The surface this binder covers is made largely of loops, with helix and strand along one side, and it mixes exposed hydrophobic side chains with polar and charged groups. It belongs to a histone H4 lysine-20 N-methyltransferase from Meloidogyne graminicola, and the sequence shown may be just one domain of the enzyme.

Target: MQSQRKITEYFSVRRSTRRQGKELQEEKMSILLKQIQTCSNEKFLQIYNCEEKGRGIKTKKSFAKGEFVVEYKGEIITSKIARIREEEYSQNENIGSYMYYFKHRGTVYCVDATQETKYKGRLINHSILRPNLRTRVIDFGESFYLILVARRDIEIGEELLYDYGERRADVISKNPWLIKS

Starting minibinder, 72 residues: MMTMEERVREVLRRNPKYRRYDSPQYIRYVAFSVEEVMEYGELSDEEIDDLILALAEGPKAFARFLERIARR

Modelled complex:
């Protein structure tokens, strides 16, 4: 009689512990997804203009290392479509570089953020020397996103900067047909 | 007079390993990176070409380049 209750209690405790850990992780992912989908951090990003550099983004909020900052939001397209658009865009010197290639589950995609929108991720400038953001592909099963996260603690008033050349070089090396224009 | 984008394109084109790295977006990225580094110190023509190749090679080569420049 005591052994049957002990087994049930032991099993229940183990289930409870595993469920608590799983529930916490699911909560963290749900919060992140909501932040991405509602664009909740956009209000903390300030567009600024520099005559010499054009547009950039400064933050009105501090970010801790690893914290979600903003999505690199645009139209997710296949590498085939992206190649066609690169040819079209290359004909116009007024069109800047707003295409970001990435690999996800063996497939090469591109976020094409060339069209002007209200979203600010596309306006974040590049730096090879002093990036404070890095990109991540994050997958929720039904959807995936290209996001920017803090590489270190970021203070209010800092310009946001990322280095995407590492990923572009990797994509180009593995998909050389993307260079041909 | 050659722009930095034109110089980057020429340097990469001459090297068989990097000749295929000719997308306008990649060329612009490299040019901006070279110009950023030049804001912090003068580079000779040879050093500029070495920097372009280091950027194309990757982060470890870039780090080695910066260490070399810091020690000259």
């Amino acid at each position: 009689m005591q052994s049957q209750r002990k087994i049930t209690e032991y099993f229940s405790v183990r289930r409870s512990t595993r469920r608590q850990g799983k529930e916490l992780q699911e909560e963290k992912m749900s919060i992140l997804l909501k932040q991405i989908q509602t664009c909740s951090n956009e209000k903390f990003l300030q567009i600024y203009n520099c005559e010499e550099k054009g547009r950039g983004i400064k933050t009105k909020k501090s970010f801790a290392k690893g914290e979600f900052v903003v999505e690199y939001k645009g139209e997710i397209i296949t590498s085939k479509i992206a190649r066609i658009r690169e040819e079209e865009y290359s004909q116009n010197e007024n069109i800047g570089s707003y295409m970001y290639y990435f690999k996800h589950r063996g497939t090469v995609y591109c976020v094409d953020a060339t069209q002007e929108t209200k979203y600010k991720g596309r306006l974040i400038n590049h730096s090879i020397l002093r990036p404070n953001l890095r990109t991540r592909v994050i997958d929720f099963g039904e959807s995936f996103y290209l996001i920017l996260v803090a590489r270190r603690d970021i203070e209010i008033g800092e310009e946001l900067l990322y280095d995407y050349g590492e990923r572009r070089a990797d994509v180009i090396s593995k998909n050389p047909w993307l260079i041909k224009s | 007079m050659m722009t930095m984008e034109e110089r980057v394109r020429e340097v990469l084109r001459r090297n068989p390993k990097y000749r295929r790295y000719d997308s306008p977006q990649y060329i612009r990225y490299v040019a901006f990176s070279v110009e950023e580094v030049m804001e912090y110190g003068e580079l000779s023509d040879e050093e500029i070409d070495d920097l372009i190749l280091a950027l194309a090679e990757g982060p470890k080569a870039f780090a080695r380049f910066l260490e070399r420049i810091a020690r000259r």

All structures and effects described here are computed predictions about the interface, not measurements.

At the start, the binder's second helix makes most of the contacts, running from target E86 and M99 to the target loop H126 to R130. Each mutant is built on and compared with the reference, meaning the best design so far. Residues belong to the binder unless marked as the target's.

What does D22N do in the loop before the second helix? Computed binding goes up. D22 has no steady contact, whereas N22 grazes target I179. Elsewhere, Y21 settles against target I179, F32 meets target Y164, and E36 gains a hydrogen bond to the backbone of target L129. Removing the negative charge may help the loop approach the target. This mutant becomes the reference.

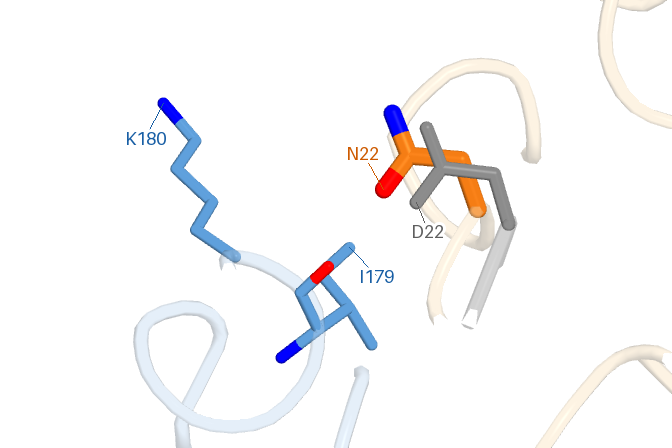
D22N near target I179 and K180, with the old side chain gray, the new one orange and target residues blue. Throughout, dashed lines are the polar contacts of just the one model drawn; the description keeps to bonds found in a majority of the models.

How does F32M, in the second helix, fare? It is expected to be a stronger binder. Phenylalanine rests against target Y164, while methionine reaches both Y164 and H126 of the target. A flexible hydrophobic chain probably fits these two rings better than a rigid ring does. M32 is carried forward.

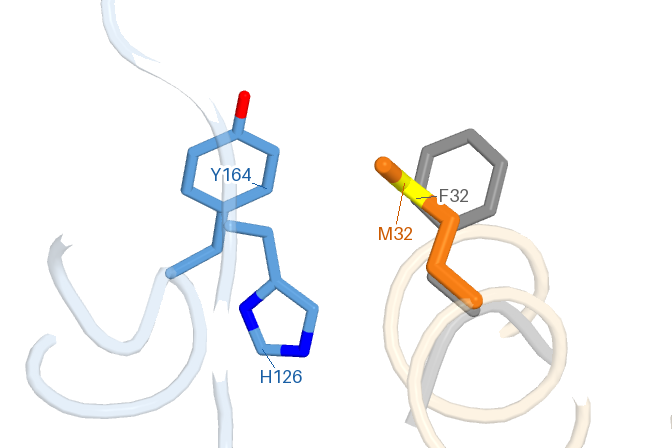
F32M beside target H126 and Y164.

What about Y29K, one helical turn earlier? Computed binding goes down sharply. Y29 lies against target H126, Y164 and G165 and hydrogen-bonds to target D163. Lysine keeps the contacts with Y164 and G165 but loses the others. Even with an aspartate nearby, a positive charge seems a poor substitute for a broad ring tipped with a hydroxyl. Y29 stays.

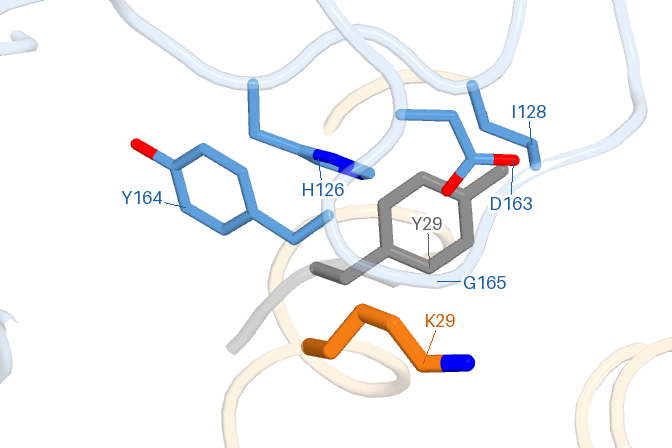
Y29K with target H126, D163, Y164 and G165.

What happens with R20V+Q25E+Y26D? The mutant is expected to be a much weaker binder, and the prediction cannot place it reliably. In the reference, Q25 hydrogen-bonds to target E86, R20 brushes target P176 and I179, and Y26 brushes target I172. New acidic groups near E86 could be repelled, though the replacements are not tested separately. None is kept.

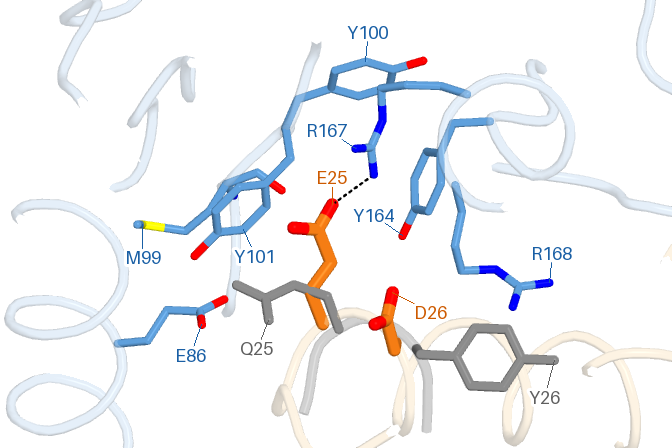
Q25E and Y26D near target E86, Y101 and R168.

And N22R+E36R+Y40F+F62Y? Computed binding falls steeply, with no dependable placement. In the reference, E36 hydrogen-bonds to target S127 and the backbone of target I128 and L129, and Y40 bonds to target R130. Arginine at 36 reverses the charge, and phenylalanine at 40 lacks the hydroxyl. Either could matter, as could disturbing N22's bond to the backbone of target K180 or F62's contact with target I128 and L129. The reference stands.

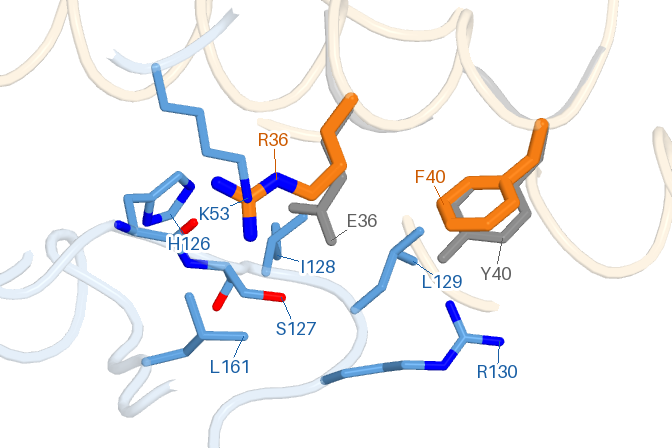
E36R and Y40F laid onto the earlier pose, beside target S127, I128, L129 and R130.

Where does Y26M+E36Y+L55A+F62Y lead? To a much weaker expected binder, again without a trustworthy position on the target. Tyrosine is unlikely to reproduce the hydrogen bonds of the compact E36 carboxylate. Y26 and L55 have only faint contacts, with target I172 and I128 respectively, but shrinking L55 or adding a hydroxyl to F62 might also unsettle the binder's own fold. The mutant is dropped.

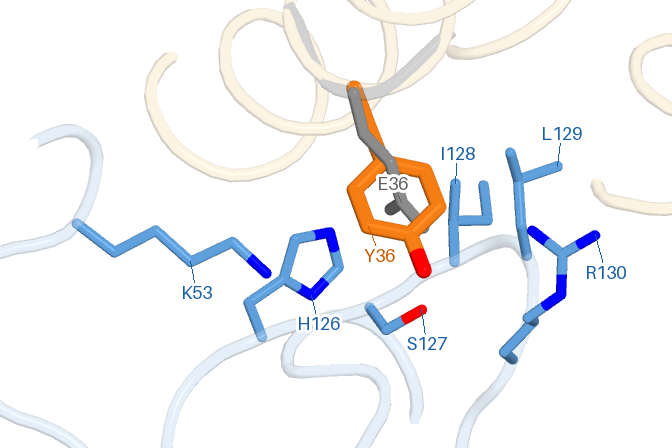
E36Y laid onto the earlier pose, next to target H126 through R130.

How does Y21L+N22E+S23R+E36Y compare? Computed binding is far lower, and no reliable complex emerges. Y21 has no steady contact in this reference and S23 only skims target L178. N22E returns a negative charge to the position where removing one helped, and E36 is replaced again. Both are plausible causes, and none of the replacements is retained.

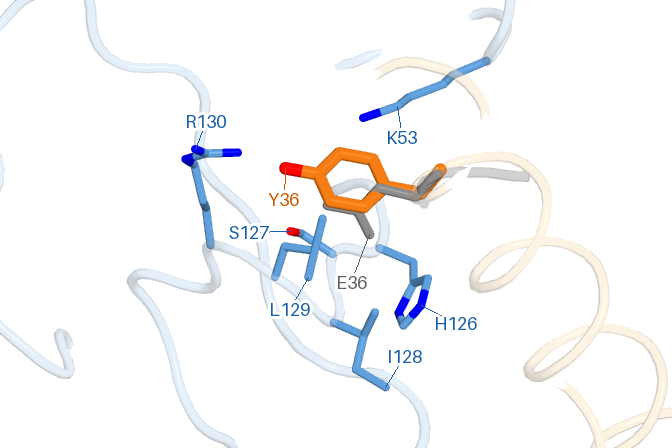
E36Y from this mutant on the earlier pose, with target S127, I128 and L129.

What does the loop replacement R20Y do alone? Computed binding is about unchanged. Arginine brushes target P176 and I179, and tyrosine brushes only I179. N22 and S23 gain hydrogen bonds to the target backbone at L178, I179 and S181, while Q25 no longer lies against target E86. The rearrangement brings no net benefit, so R20 remains.

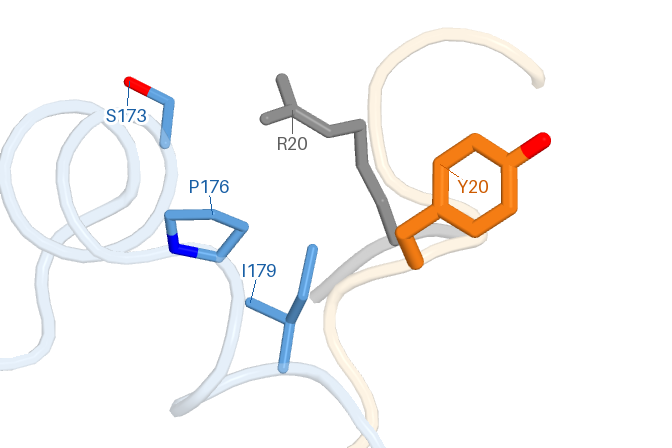
R20Y near target P176 and I179.

What of Q25Y, near the start of the second helix? It is expected to bind about as well as the reference. Glutamine hydrogen-bonds to target E86. Tyrosine instead lies against target M99, Y101 and R168 and hydrogen-bonds to R168. The new contacts appear only to offset the old ones, and the reference is unchanged.

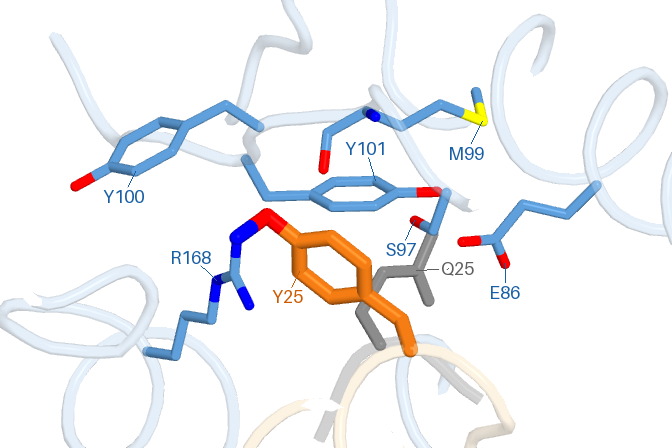
Q25Y among target E86, M99, Y101 and R168.

What follows from R20N+N22Q+Y26D+E36M? Computed binding drops a long way, and the binder's position is uncertain. Methionine might still cover target L129, but it cannot match E36's hydrogen bonds. N22Q lengthens a side chain that reaches the target backbone, and Y26D puts a charge near hydrophobic target I172. Their separate effects are unknown, and all are discarded.

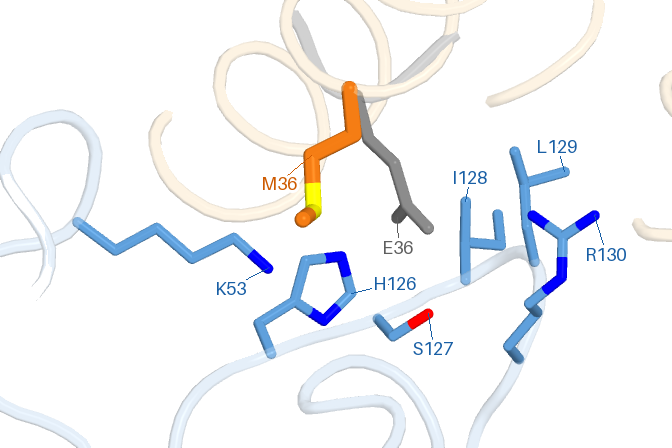
E36M laid onto the earlier pose, beside target S127, I128 and L129.

How does R20G+S23L+E39Q+A63R turn out? It is expected to be a stronger binder. Where S23 only skims target L178, L23 nestles against target L178 and I179, and the backbones of both N22 and L23 hydrogen-bond to that of I179. Y26 gains contact with target R168, although Q25 loses its contact with target E86. G20 touches the target only lightly, and positions 39 and 63 have no steady contact before or after. Leucine's hydrophobic fit is a likely contributor, but it is not isolated here. All four replacements enter the reference.

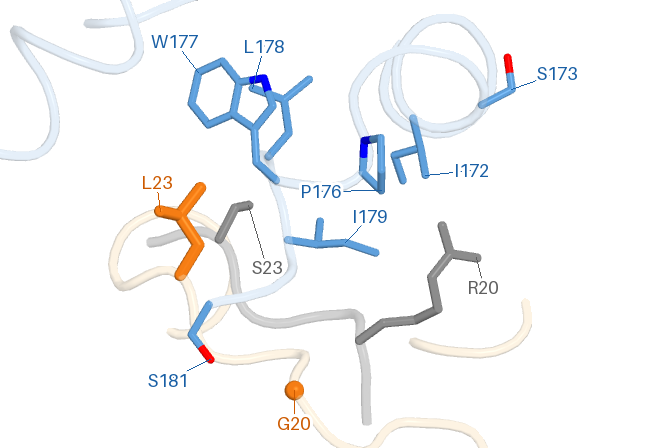
S23L and R20G near target L178, I179 and S181.

What is the effect of M1G+Q25S+Y40E? Computed binding rises. Q25, by now bonded to the backbone of target M99, gives way to a serine that hydrogen-bonds to target E86 and R168. E40 keeps tyrosine's contact with target L129 and turns the hydrogen bond with target R130 into a salt bridge. L23 gains contacts with target E86 and Y101, and N22 gains a bond to target S181. Position 1 makes no steady contact. A closer fit at 25 and charge pairing at 40 may both help, and the whole set is carried forward.

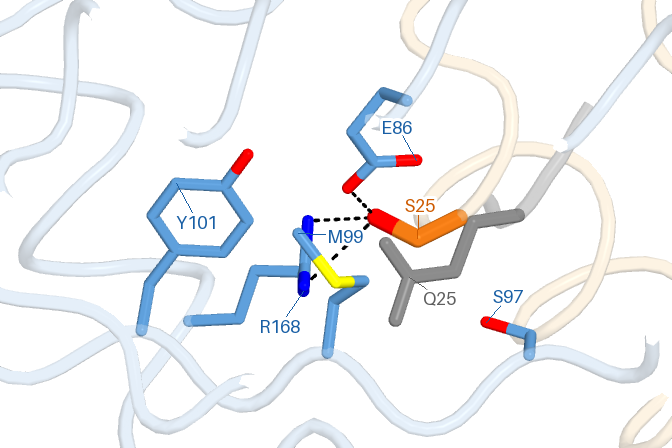
Q25S near target E86, Y101 and R168.

What comes of Y21F+N22W+S25R+Y26F? The mutant is expected to be a weaker binder. W22 leans on target I179 but loses asparagine's hydrogen bonds to target I179 and S181, and L23 loses its hold on I179 too. R25 trades target E86 and R168 for S97, Y162 and Y164. Both new phenylalanines lose contact with target I172, though F21 gains a backbone bond to target K180. The bulkier residues at 22 and 25 may displace the loop. The reference is retained.

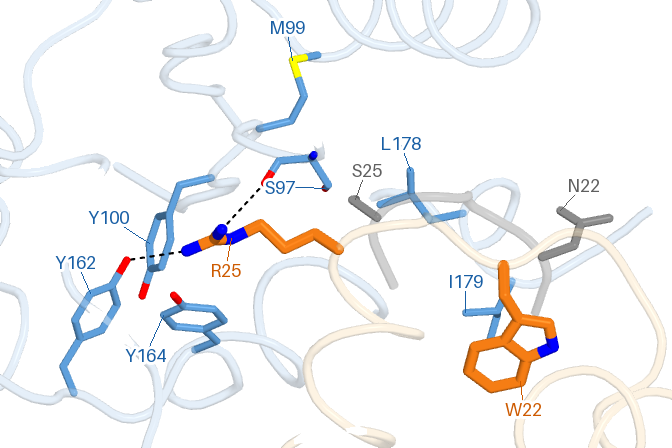
S25R and N22W with target S97, Y162, Y164 and I179.

And P24R+S25Y+E36H+L66W? Computed binding goes down by a wide margin. H36 still touches target S127 and L129, but the glutamate's hydrogen bonds are gone. Y25 exchanges serine's bonds for contact with target Y101 and L178. R24 keeps proline's contact with target S90 and bonds to the backbone of target I95, but leaves target E86. W66 meets target L129 as leucine does. Since tyrosine at 25 was tolerated in an earlier reference, the lost bonds at 36 are the more tempting explanation, though unproven. Nothing is kept.

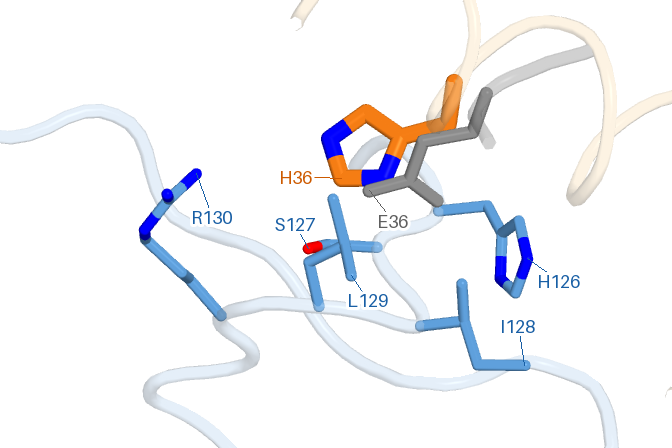
E36H beside target S127, I128 and L129.

What does L23G do in the loop? It gives a weaker expected binder. Glycine preserves the backbone hydrogen bond with target I179 but loses leucine's contacts with target E86, Y101 and I179. This single replacement suggests that the side chain itself matters, by filling space and perhaps by steadying the loop. L23 stays.

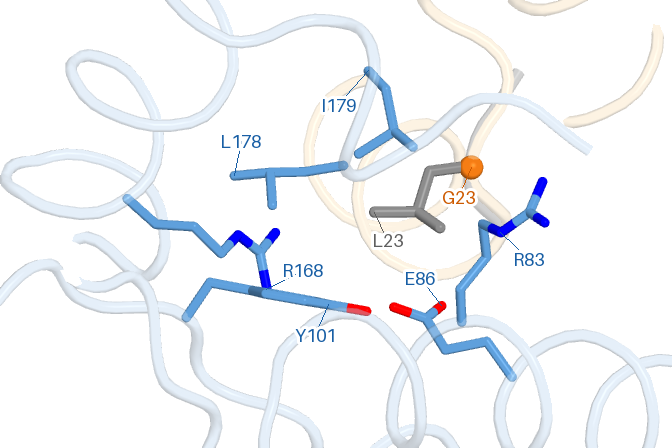
L23G among target E86, Y101 and I179.

How does Y21H+M32H+F62Y fare? Computed binding goes down heavily, and the binder sits differently on the target. H21 touches target Y164 instead of I172 and I179. H32 leaves target H126 and Y164 and merely grazes target E52 and K53. Y62 keeps contact with target I128 and adds L129. The more polar histidines may suit the old hydrophobic contacts poorly, but the changed pose obscures individual effects. The mutant is set aside.

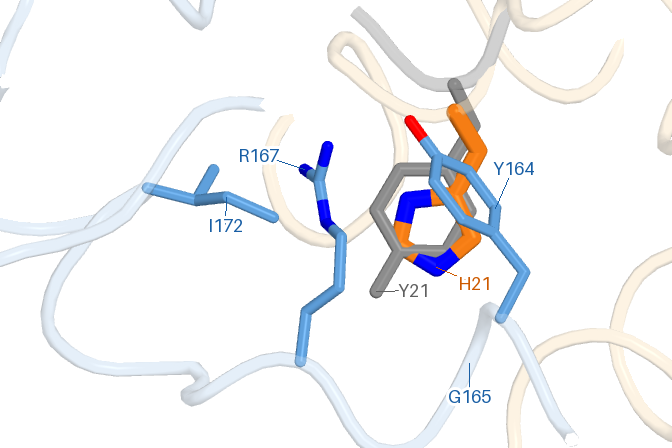
Y21H near target Y164 and I172, with the old binder laid onto the new pose.

What happens with N22D+L23K+P24E+R28M? The mutant is expected to be a far weaker binder. All four positions lose steady contact: N22 with target I179 and S181, L23 with target E86, Y101 and I179, P24 with target E86 and S90, and R28 with target S97. The binder shifts, separating S25 from target E86 and Y29 from target H126. Three new charges probably suit this close-fitting segment poorly, in keeping with the earlier preference for N22 over D22. The reference stands.

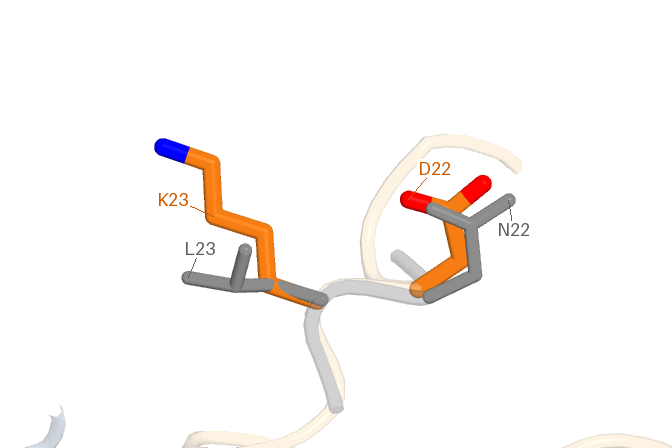
L23K and N22D, with the old binder laid onto the new pose.

The best design overall carries M1G+R20G+D22N+S23L+Q25S+F32M+E39Q+Y40E+A63R. It is expected to be a much stronger binder than the starting design, and its interface is predicted with confidence.

Final sequence: GMTMEERVREVLRRNPKYRGYNLPSYIRYVAMSVEEVMQEGELSDEEIDDLILALAEGPKAFRRFLERIARR

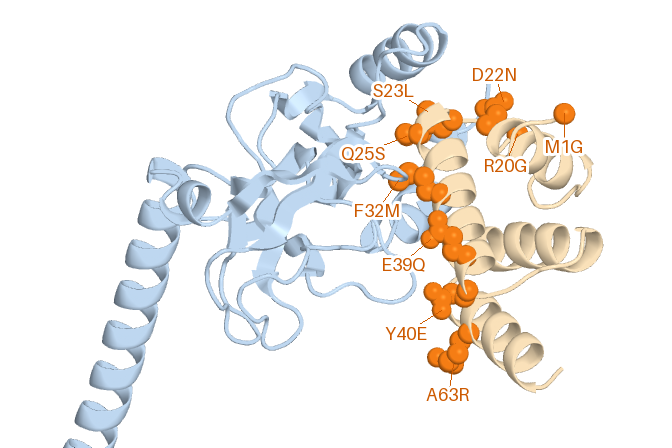
The whole final complex, with the target pale blue, the binder pale orange and side chains that differ from the start as orange spheres.

The predictions favor a binder that holds three neighboring areas of this target. Around target I179, they favor a neutral asparagine at 22 and a leucine at 23, with backbone hydrogen bonds to the target and Y21 alongside. In the middle, they favor tyrosine at 29, bonded to target D163, and methionine at 32 against target H126 and Y164. Single replacements support the choices at 22, 23, 29 and 32. A small polar serine at 25 also fits between target E86 and R168, although its own contribution is not isolated.

Along the target loop H126 to R130, the favored design has hydrogen bonds from S33 and E36, a glutamate at 40 paired with target R130, and hydrophobic V37, F62 and L66 covering target I128 and L129. Every mutant that replaces E36 has far lower computed binding, though each carries other changes too. The predictions argue against lysine at 29, glycine at 23 and aspartate at 22, and, less directly, against losing the carboxylate at 36 or filling positions 22 to 24 with charges.